User: The target is a bacterial stress-response A/B barrel domain-containing protein.

Target sequence: MLDHYVMFKLKAEYKKDLGEIVKQLKQLQKDVPAIKYSEVLVDQLHGPNSFDVMFHIRVANKETFKKDYMLHPKHIPVQKYIEARVCGIADIDVES

Starting nanobody, numbered sequentially along the chain: QVQLQESGGGLVQPGGSLRLSCAASGSISKLNTFGWYRQAPGKQREPVAISFWNIDAVYAEPVKGRFTISRDNAQNKVYLQMNSLKPEDTAVYYCWLFELFSGSESWGQGTQVTVSS

Folding the sequences together gives this model.
């Protein structure tokens, strides 16, 4: 299994869009069959080092992540929407 | 906005090779995602090869192992090397650039690739 974790920090002017971002991220589980499990976590403490939202997906392996997630026609629009609205991104990918 | 211009398309026999080039009017930064899409007659435009800012290049299954995406940041160019071409690769190929954070998106005009015996 591959676990992909990504965190987003929104630009100040786009913090109001967090709800829509969460909605689109949750919809990916329904739209992308390769996703075995997903969760969307929203930050609650809002510290100076905090990100705003974390997205976690579990897929079968690295090849499935590239082929069936990253290029999926439902994923690319979500990625563009989010990446236009953030000032920080971090990710980690763990195979187990 | 960055302007993109494709070149290198044409008519080629099955099993042949082509190298597409995409010239950008401005600097392609380290943060850009870039790639190639194609559109066959009567079909929707689909991704072929994308270099995301955060991972190794990703290829659509029909082209994997045959196509290679690359770029030359000094010349502000993006390339698609297409080997072992098949008739089903016949399409208009578009260069695409998306800038992280700014959300700026650019498309080229397209270049025709025809694979025919």
């Amino acid at each position: 299994m591959l676990d992909h974790y990504v965190m987003f920090k929104l630009k100040a002017e786009y913090k109001k869009d967090l709800g829509e971002i969460v909605k689109q991220l949750k919809q990916l589980q329904k739209d992308v069959p390769a996703i075995k499990y997903s969760e969307v976590l929203v930050d609650q403490l809002h510290g100076p080092n905090s990100f705003d939202v974390m997205f976690h997906i579990r897929v079968a392996n690295k090849e499935t992540f590239k082929k069936d997630y990253m290029l999926h026609p439902k994923h690319i629009p979500v990625q563009k929407y989010i990446e236009a609205r953030v000032c920080g991104i971090a990710d980690i990918d763990v195979e187990s | 906005q960055v302007q993109l211009q494709e070149s290198g398309g044409g008519l080629v026999q099955p099993g042949g090779s082509l190298r597409l080039s995409c010239a950008a009017s401005g600097s392609i930064s380290k943060l850009n995602t870039f790639g190639w899409y194609r559109q066959a007659p009567g079909k929707q435009r689909e991704p072929v090869a994308i270099s995301f800012w955060n991972i190794d290049a990703v290829y659509a299954e029909p082209v994997k192992g045959r196509f290679t995406i690359s770029r030359d940041n000094a010349q502000n160019k993006v390339y698609l090397q297409m080997n072992s071409l098949k008739p089903e690769d016949t399409a208009v190929y578009y260069c695409w650039l998306f800038e992280l954070f700014s959300g700026s998106e650019s498309w080229g005009q397209g270049t025709q690739v025809t694979v025919s015996s």

Advisor: All the structures and binding outcomes discussed here are computed predictions, not measurements.

User: Will I50M/F52Y let the binder engage the target more strongly?

Advisor: No, much less strongly, by prediction. In the starting binder's CDR2, I50 rests against target L71, and F52 lies across target M70, L71 and Q79, a largely hydrophobic helical patch. The variant has no reliable modelled placement, so neither mutation can be singled out. The starting design remains the parent sequence.

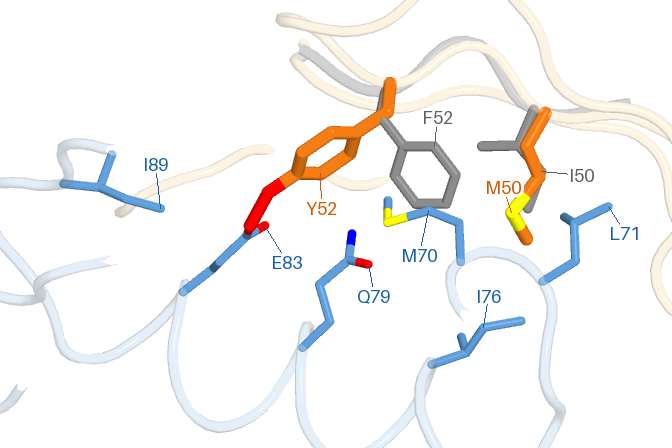
I50M/F52Y near target M70, L71, I76 and Q79, with old side chains in gray, new ones in orange and target residues in blue. Dashes in these pictures mark polar contacts in a single prediction; some don't hold up in repeat predictions, and the text doesn't count them.

User: Might the F52G/V58H variant be expected to bind more poorly?

Advisor: Yes, far poorer binding is expected, and it is dropped. Glycine removes the binder's ring from that patch, while histidine puts a polar group where binder V58 touches target K66 and L71. Either could cost nonpolar contact, but the complex is too uncertain to show which.

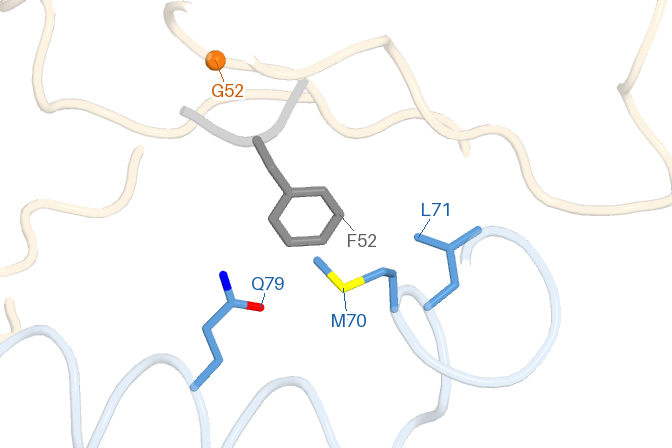
F52G beside target M70, L71 and Q79, with the variant overlaid on the earlier design's pose.

User: Following N54S/F98W, how does the binder compare with the parent sequence?

Advisor: It is predicted to bind better, and it becomes the parent sequence. In CDR3, F98 touches only target K80, whereas W98 also reaches target E83 and A84 and hydrogen-bonds to E83. Tryptophan offers a wider ring and an NH donor that phenylalanine lacks. In CDR2, S54 gives up the hydrogen bond from N54 to target D91 and only grazes that residue. The added tryptophan contacts are a plausible cause, though the two mutations are not separated.

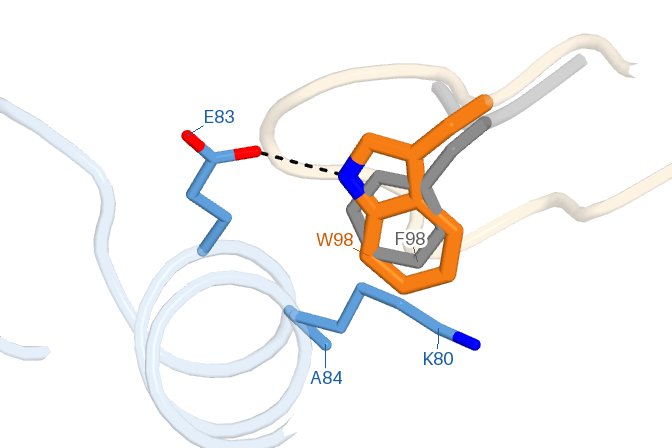
F98W with target K80, E83 and A84.

User: Give a verdict on S29T/F101Y: tighter, looser or the same?

Advisor: Tighter, according to the prediction, and both mutations are carried forward. Binder position 29, in CDR1, has no lasting target contact before or after. In CDR3, Y101 does what F101 does: its backbone hydrogen-bonds to target K11 and the backbone of target E83, and it lies against target V86, C87 and G88. These unchanged contacts do not explain the gain.

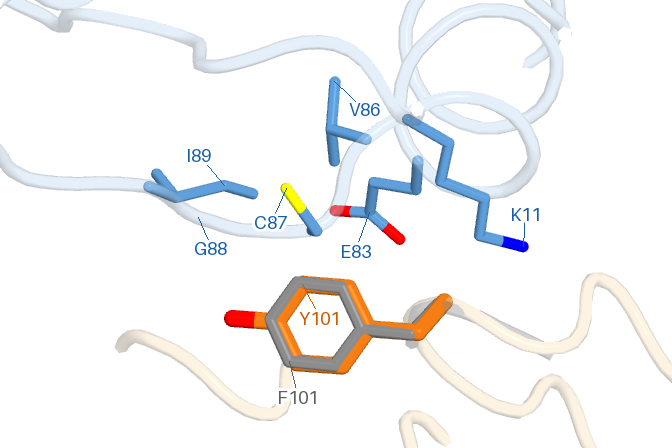
F101Y among target K11, E83, V86, C87 and G88.

User: Does F52W bind more tightly or more loosely than the parent sequence?

Advisor: More loosely, in the prediction, so F52 stays. The binder's tryptophan keeps target M70 and Q79 but trades L71 for I76. The larger ring apparently sits differently, which suggests that shape matters here as well as hydrophobicity.

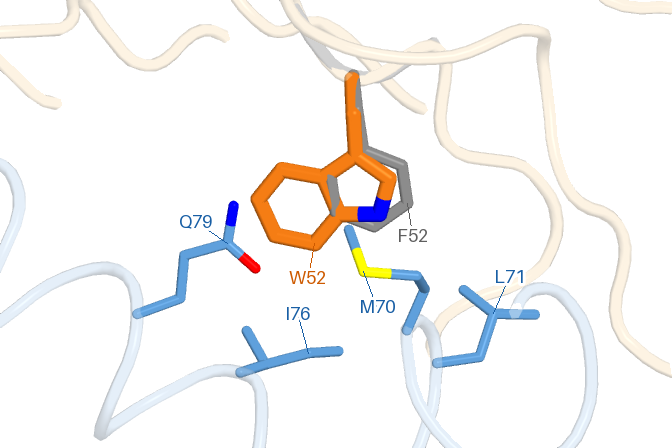
F52W against target M70, L71, I76 and Q79.

User: Will S54T/L100F strengthen the binder's hold on the target?

Advisor: No, the predicted hold is much weaker, and neither mutation is kept. In the parent sequence, S54 only brushes target M70, and CDR3 residue L100 leans on target E83. Both replacements add bulk, and a rigid ring may fit poorly where leucine does, but no dependable complex emerges to test that idea.

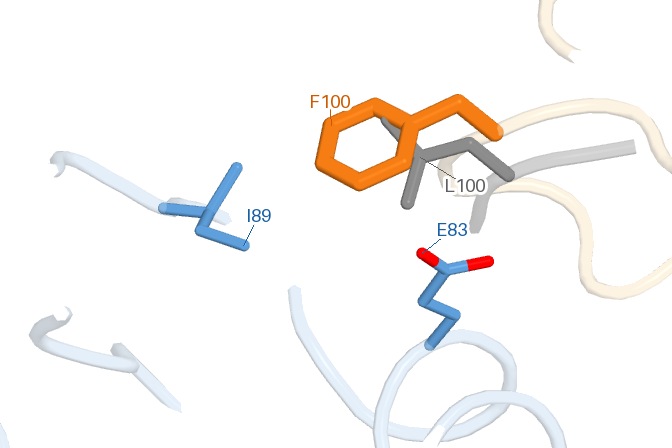
L100F near target E83 and I89.

User: Should F52I/Y59F be expected to bind more poorly?

Advisor: Yes, much poorer binding is expected, so the parent sequence stands. Isoleucine keeps binder position 52 hydrophobic but replaces a flat ring with a shorter, branched chain, which may not span target M70, L71 and Q79. Binder Y59, which loses its hydroxyl, has only marginal contact with target L71 to begin with. The variant's placement is uncertain, leaving the cause open.

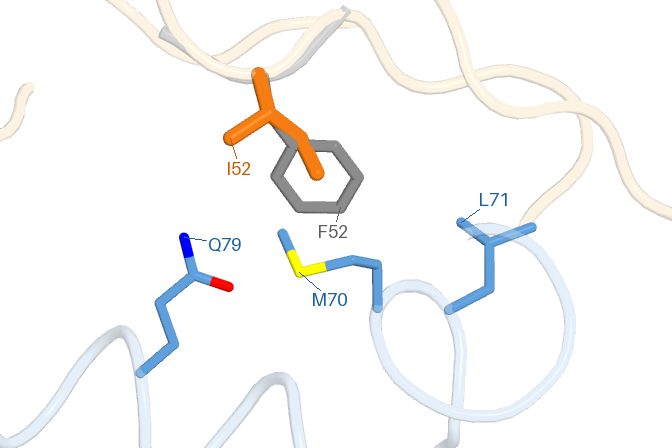
F52I by target M70, L71 and Q79, with the variant overlaid on the earlier design's pose.

User: With F52W/I55W, how does binding compare with the parent sequence?

Advisor: It is predicted to be far worse, and the pair is set aside. Binder W52 again exchanges target L71 for I76. Nearby in CDR2, I55 touches target M70, while W55 touches target F65 instead. The drop is larger than for F52W alone, so I55W appears to add a penalty, perhaps because a second bulky ring cannot settle against M70.

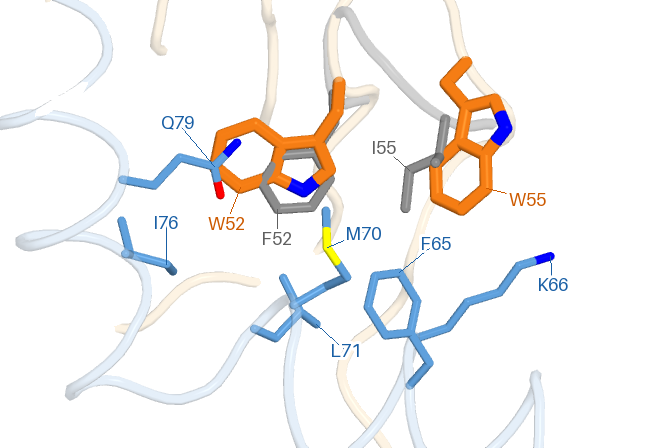
F52W/I55W with target F65, M70, L71, I76 and Q79.

User: What is the verdict on I50W/Y101W: tighter, looser or the same?

Advisor: Much looser, as modelled, and neither is adopted. The mutations put the largest side chain at two separate contact points, binder I50 on target L71 and binder Y101 along target V86 to G88. Crowding at either is conceivable, but the variant gives no trustworthy binding geometry.

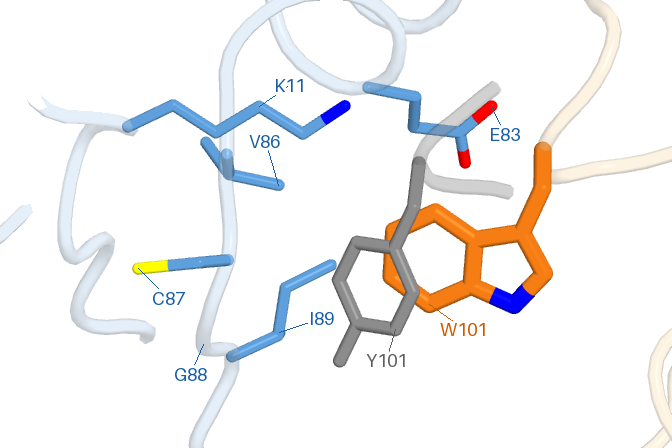
Y101W near target K11, E83 and V86 to I89.

User: Is D56G tighter or looser than the parent sequence?

Advisor: Tighter, by prediction, and it becomes the new parent sequence. Neither aspartate nor glycine at this CDR2 position makes a persistent target contact, so contacts do not account for the result. Glycine removes a negative charge and allows more backbone conformations, which might help the loop present its neighbouring residues.

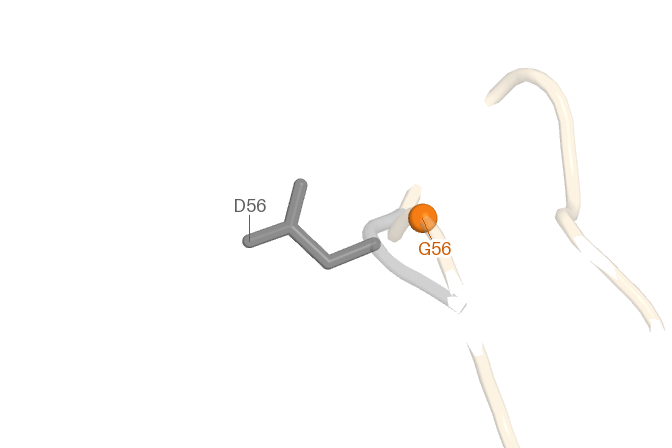
D56G, with no target residue close enough to be drawn.

User: Will W98Y/Y101F make the binder engage more strongly?

Advisor: No, less strongly in the prediction, so W98 and Y101 remain. Binder Y98 still touches target K80 and hydrogen-bonds to the backbone of target K80 and A84, but it loses the tryptophan's packing against E83 and A84 and its bond to E83. Binder F101 keeps its backbone bonds but loses target G88, while binder W96 picks up K80. The new contacts do not seem to repay the losses, though either mutation could be responsible.

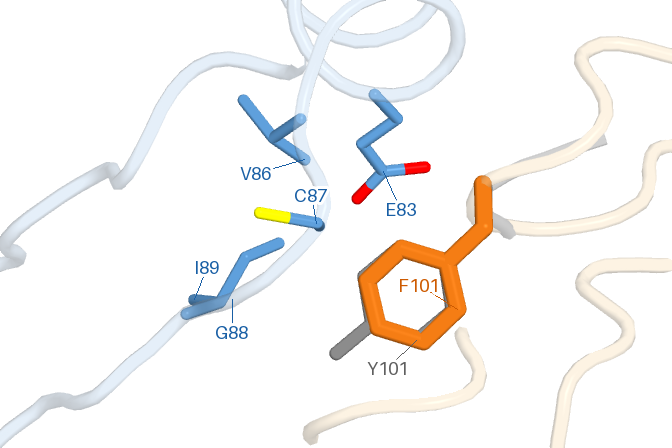
Y101F alongside target E83, V86, C87 and G88.

User: Might W53Q/W98H be expected to bind more poorly?

Advisor: Yes, far poorer binding is expected, and it is not retained. Both binder tryptophans hydrogen-bond to target E83, and W53, in CDR2, also covers target I89. Glutamine and histidine can donate hydrogen bonds but offer much less nonpolar surface. That may be the problem, although the modelled complex is too unsure to confirm it.

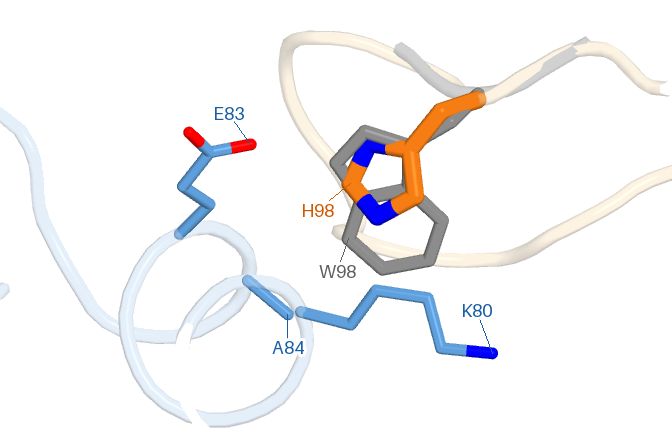
W98H near target K80, E83 and A84, with the variant overlaid on the earlier design's pose.

User: After S54V/Y101A, how does the binder compare with the parent sequence?

Advisor: Its predicted binding is far worse, and the parent sequence is unchanged. Alanine removes the binder ring that covers target V86, C87 and G88, while valine adds a branched nonpolar group at binder position 54, on the edge of target M70. Losing the ring is a reasonable suspect, but the mutations come together and no convincing arrangement is found.

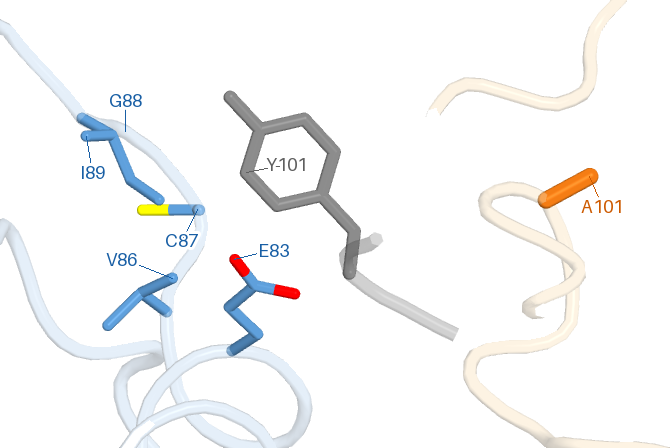
Y101A by target E83 and V86 to I89, with the variant overlaid on the earlier design's pose.

User: Your verdict on V58I/E105D: tighter, looser or the same?

Advisor: Much looser, the prediction says, so both are left behind. In CDR2, I58 keeps the valine's contacts with target K66 and L71 and adds M70. In CDR3, the shorter D105 preserves the salt bridge from E105 to target K80, and binder W96 gains contact with K80. However, binder I55 moves from target M70 to K66, and framework residue P47 loses target L71. These small changes may shift the fit along the helical patch, with neither isolated as the cause.

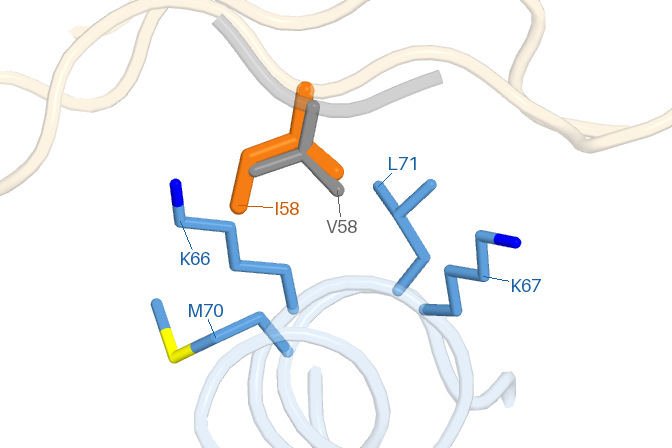
V58I with target K66, K67, M70 and L71.

User: Does Y101R bind more tightly or more loosely than the parent sequence?

Advisor: Far more loosely, as computed, so Y101 stays. The binder's arginine retains the backbone hydrogen bonds to target K11 and E83 but loses the packing against target V86, C87 and G88. This single mutation suggests that the backbone bonds are not enough: a flexible, charged chain does not replace a ring on this uncharged stretch.

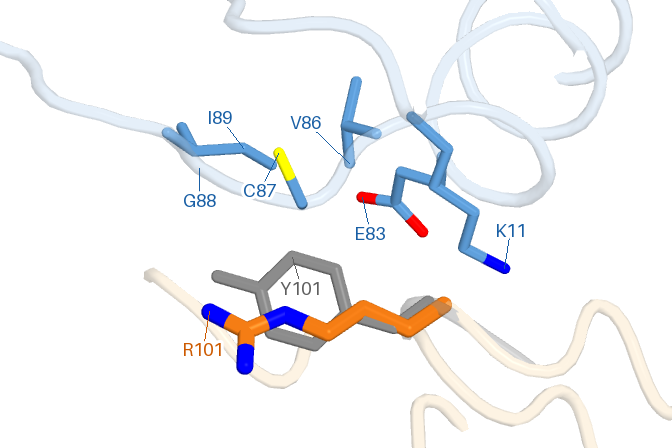
Y101R among target K11, E83, V86, C87 and G88.

User: Will F52M/W98E let the binder grip the target more strongly?

Advisor: No, a much weaker grip is predicted, and the variant is discarded. Methionine replaces the binder's rigid ring over target M70 and L71 with a flexible chain. Glutamate at binder position 98 could pair with target K80, but it also replaces a donor to target E83 with a like charge. Without a credible pose, both explanations remain inferences.

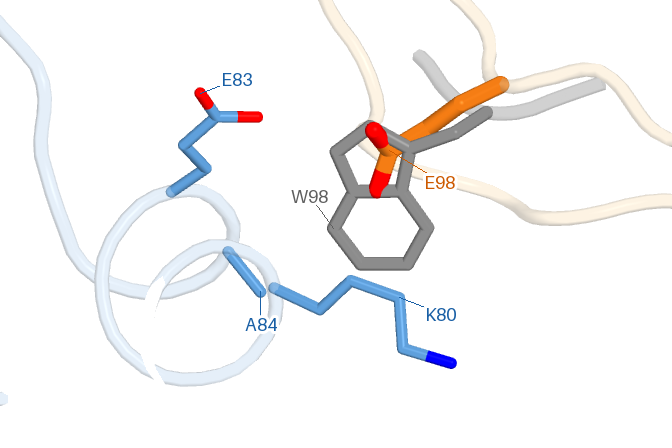
W98E near target K80, E83 and A84, with the variant overlaid on the earlier design's pose.

User: Would F52H/G103Y be expected to bind more poorly?

Advisor: Yes, far poorer binding is expected, and neither mutation is carried on. Histidine gives binder position 52 a smaller, more polar ring facing target M70 and L71. In CDR3, G103 only skims target A84, and tyrosine there might crowd the helix or restrict the loop. The binder cannot be placed with enough certainty to tell.

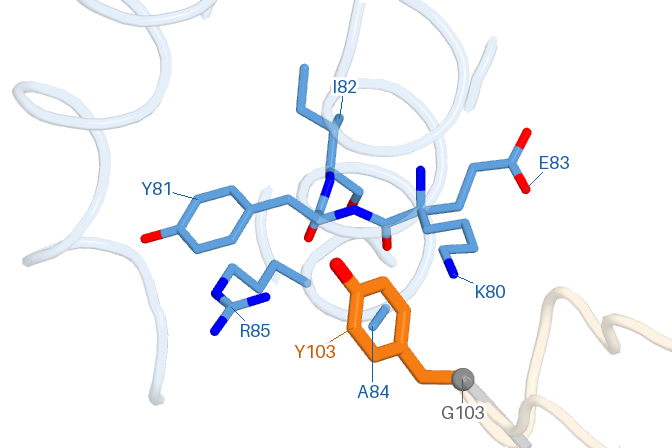
G103Y beside target K80 to R85, with the variant overlaid on the earlier design's pose.

User: Following S54Y/Y101G, how does binding compare with the parent sequence?

Advisor: It is modelled as far worse, so the parent sequence holds. Binder Y54 makes fuller contact with target M70 than serine does. Binder G101 keeps the backbone bonds to target K11 and E83 but leaves target V86 to G88 uncovered. That loss echoes Y101R and may well dominate, though S54Y could contribute.

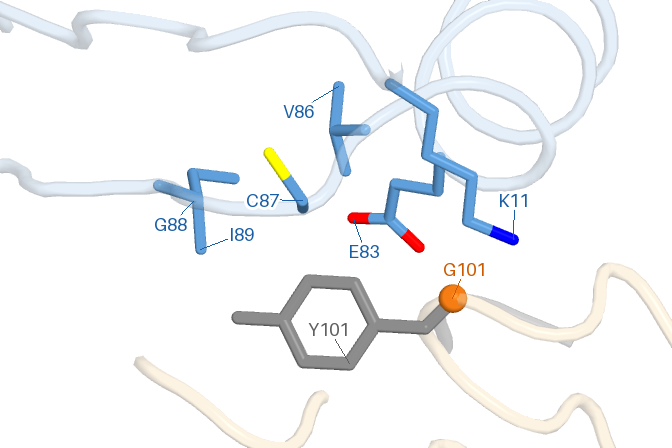
Y101G with target K11, E83, V86, C87 and G88.

User: And the verdict on F52Y alone: tighter, looser or the same?

Advisor: Much looser, by prediction, and F52 is retained. The binder's tyrosine hydrogen-bonds to the backbone of target M70 and still touches M70 and Q79, but it loses L71. Added contacts from binder E61 to target K67 and from binder Y101 to target I89 do not compensate. The hydroxyl probably displaces the ring, and F52W suffers the same loss of L71.

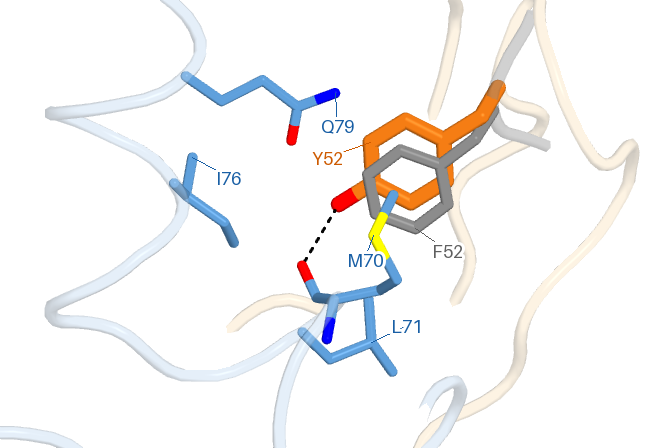
F52Y against target M70, L71, I76 and Q79.

User: Which design is best overall?

Advisor: The one carrying S29T/N54S/D56G/F98W/F101Y. It is predicted to bind far better than the starting nanobody, with a confidently modelled interface.

Its sequence: QVQLQESGGGLVQPGGSLRLSCAASGSITKLNTFGWYRQAPGKQREPVAISFWSIGAVYAEPVKGRFTISRDNAQNKVYLQMNSLKPEDTAVYYCWLWELYSGSESWGQGTQVTVSS

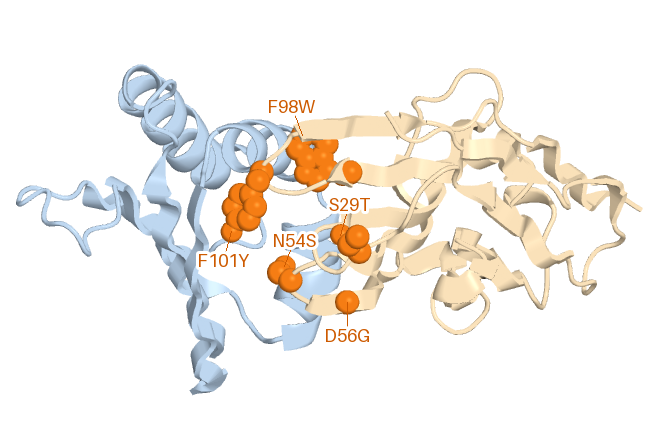
The final complex, with the target in pale blue, the binder in pale orange and side chains that differ from the start as orange spheres.

User: What does this target want from a binder?

Advisor: The predictions favor closely fitted nonpolar side chains on the helical patch around target M70 and L71. Binder F52 is central, supported by P47, I50, I55 and V58. Tyrosine or tryptophan alone at 52 loses L71 and lowers predicted binding, and every paired replacement there also fares badly.

Around target K80, E83 and A84, they favor broad rings that donate hydrogen bonds, as binder W53 and W98 both do to E83, with L100 alongside. That evidence comes from paired mutations. Binder position 101 appears to need both its backbone bonds to target K11 and E83 and a tyrosine-sized ring over target V86 to G88. The best design also keeps salt bridges from binder E61, K64 and E105 to target K67, E63 and K80, respectively, and benefits from glycine at binder position 56, which has no steady contact.

The predictions argue against removing the ring at binder position 101, adding bulk at 55, and trading well-fitted packing for an extra hydrogen bond, as F52Y does.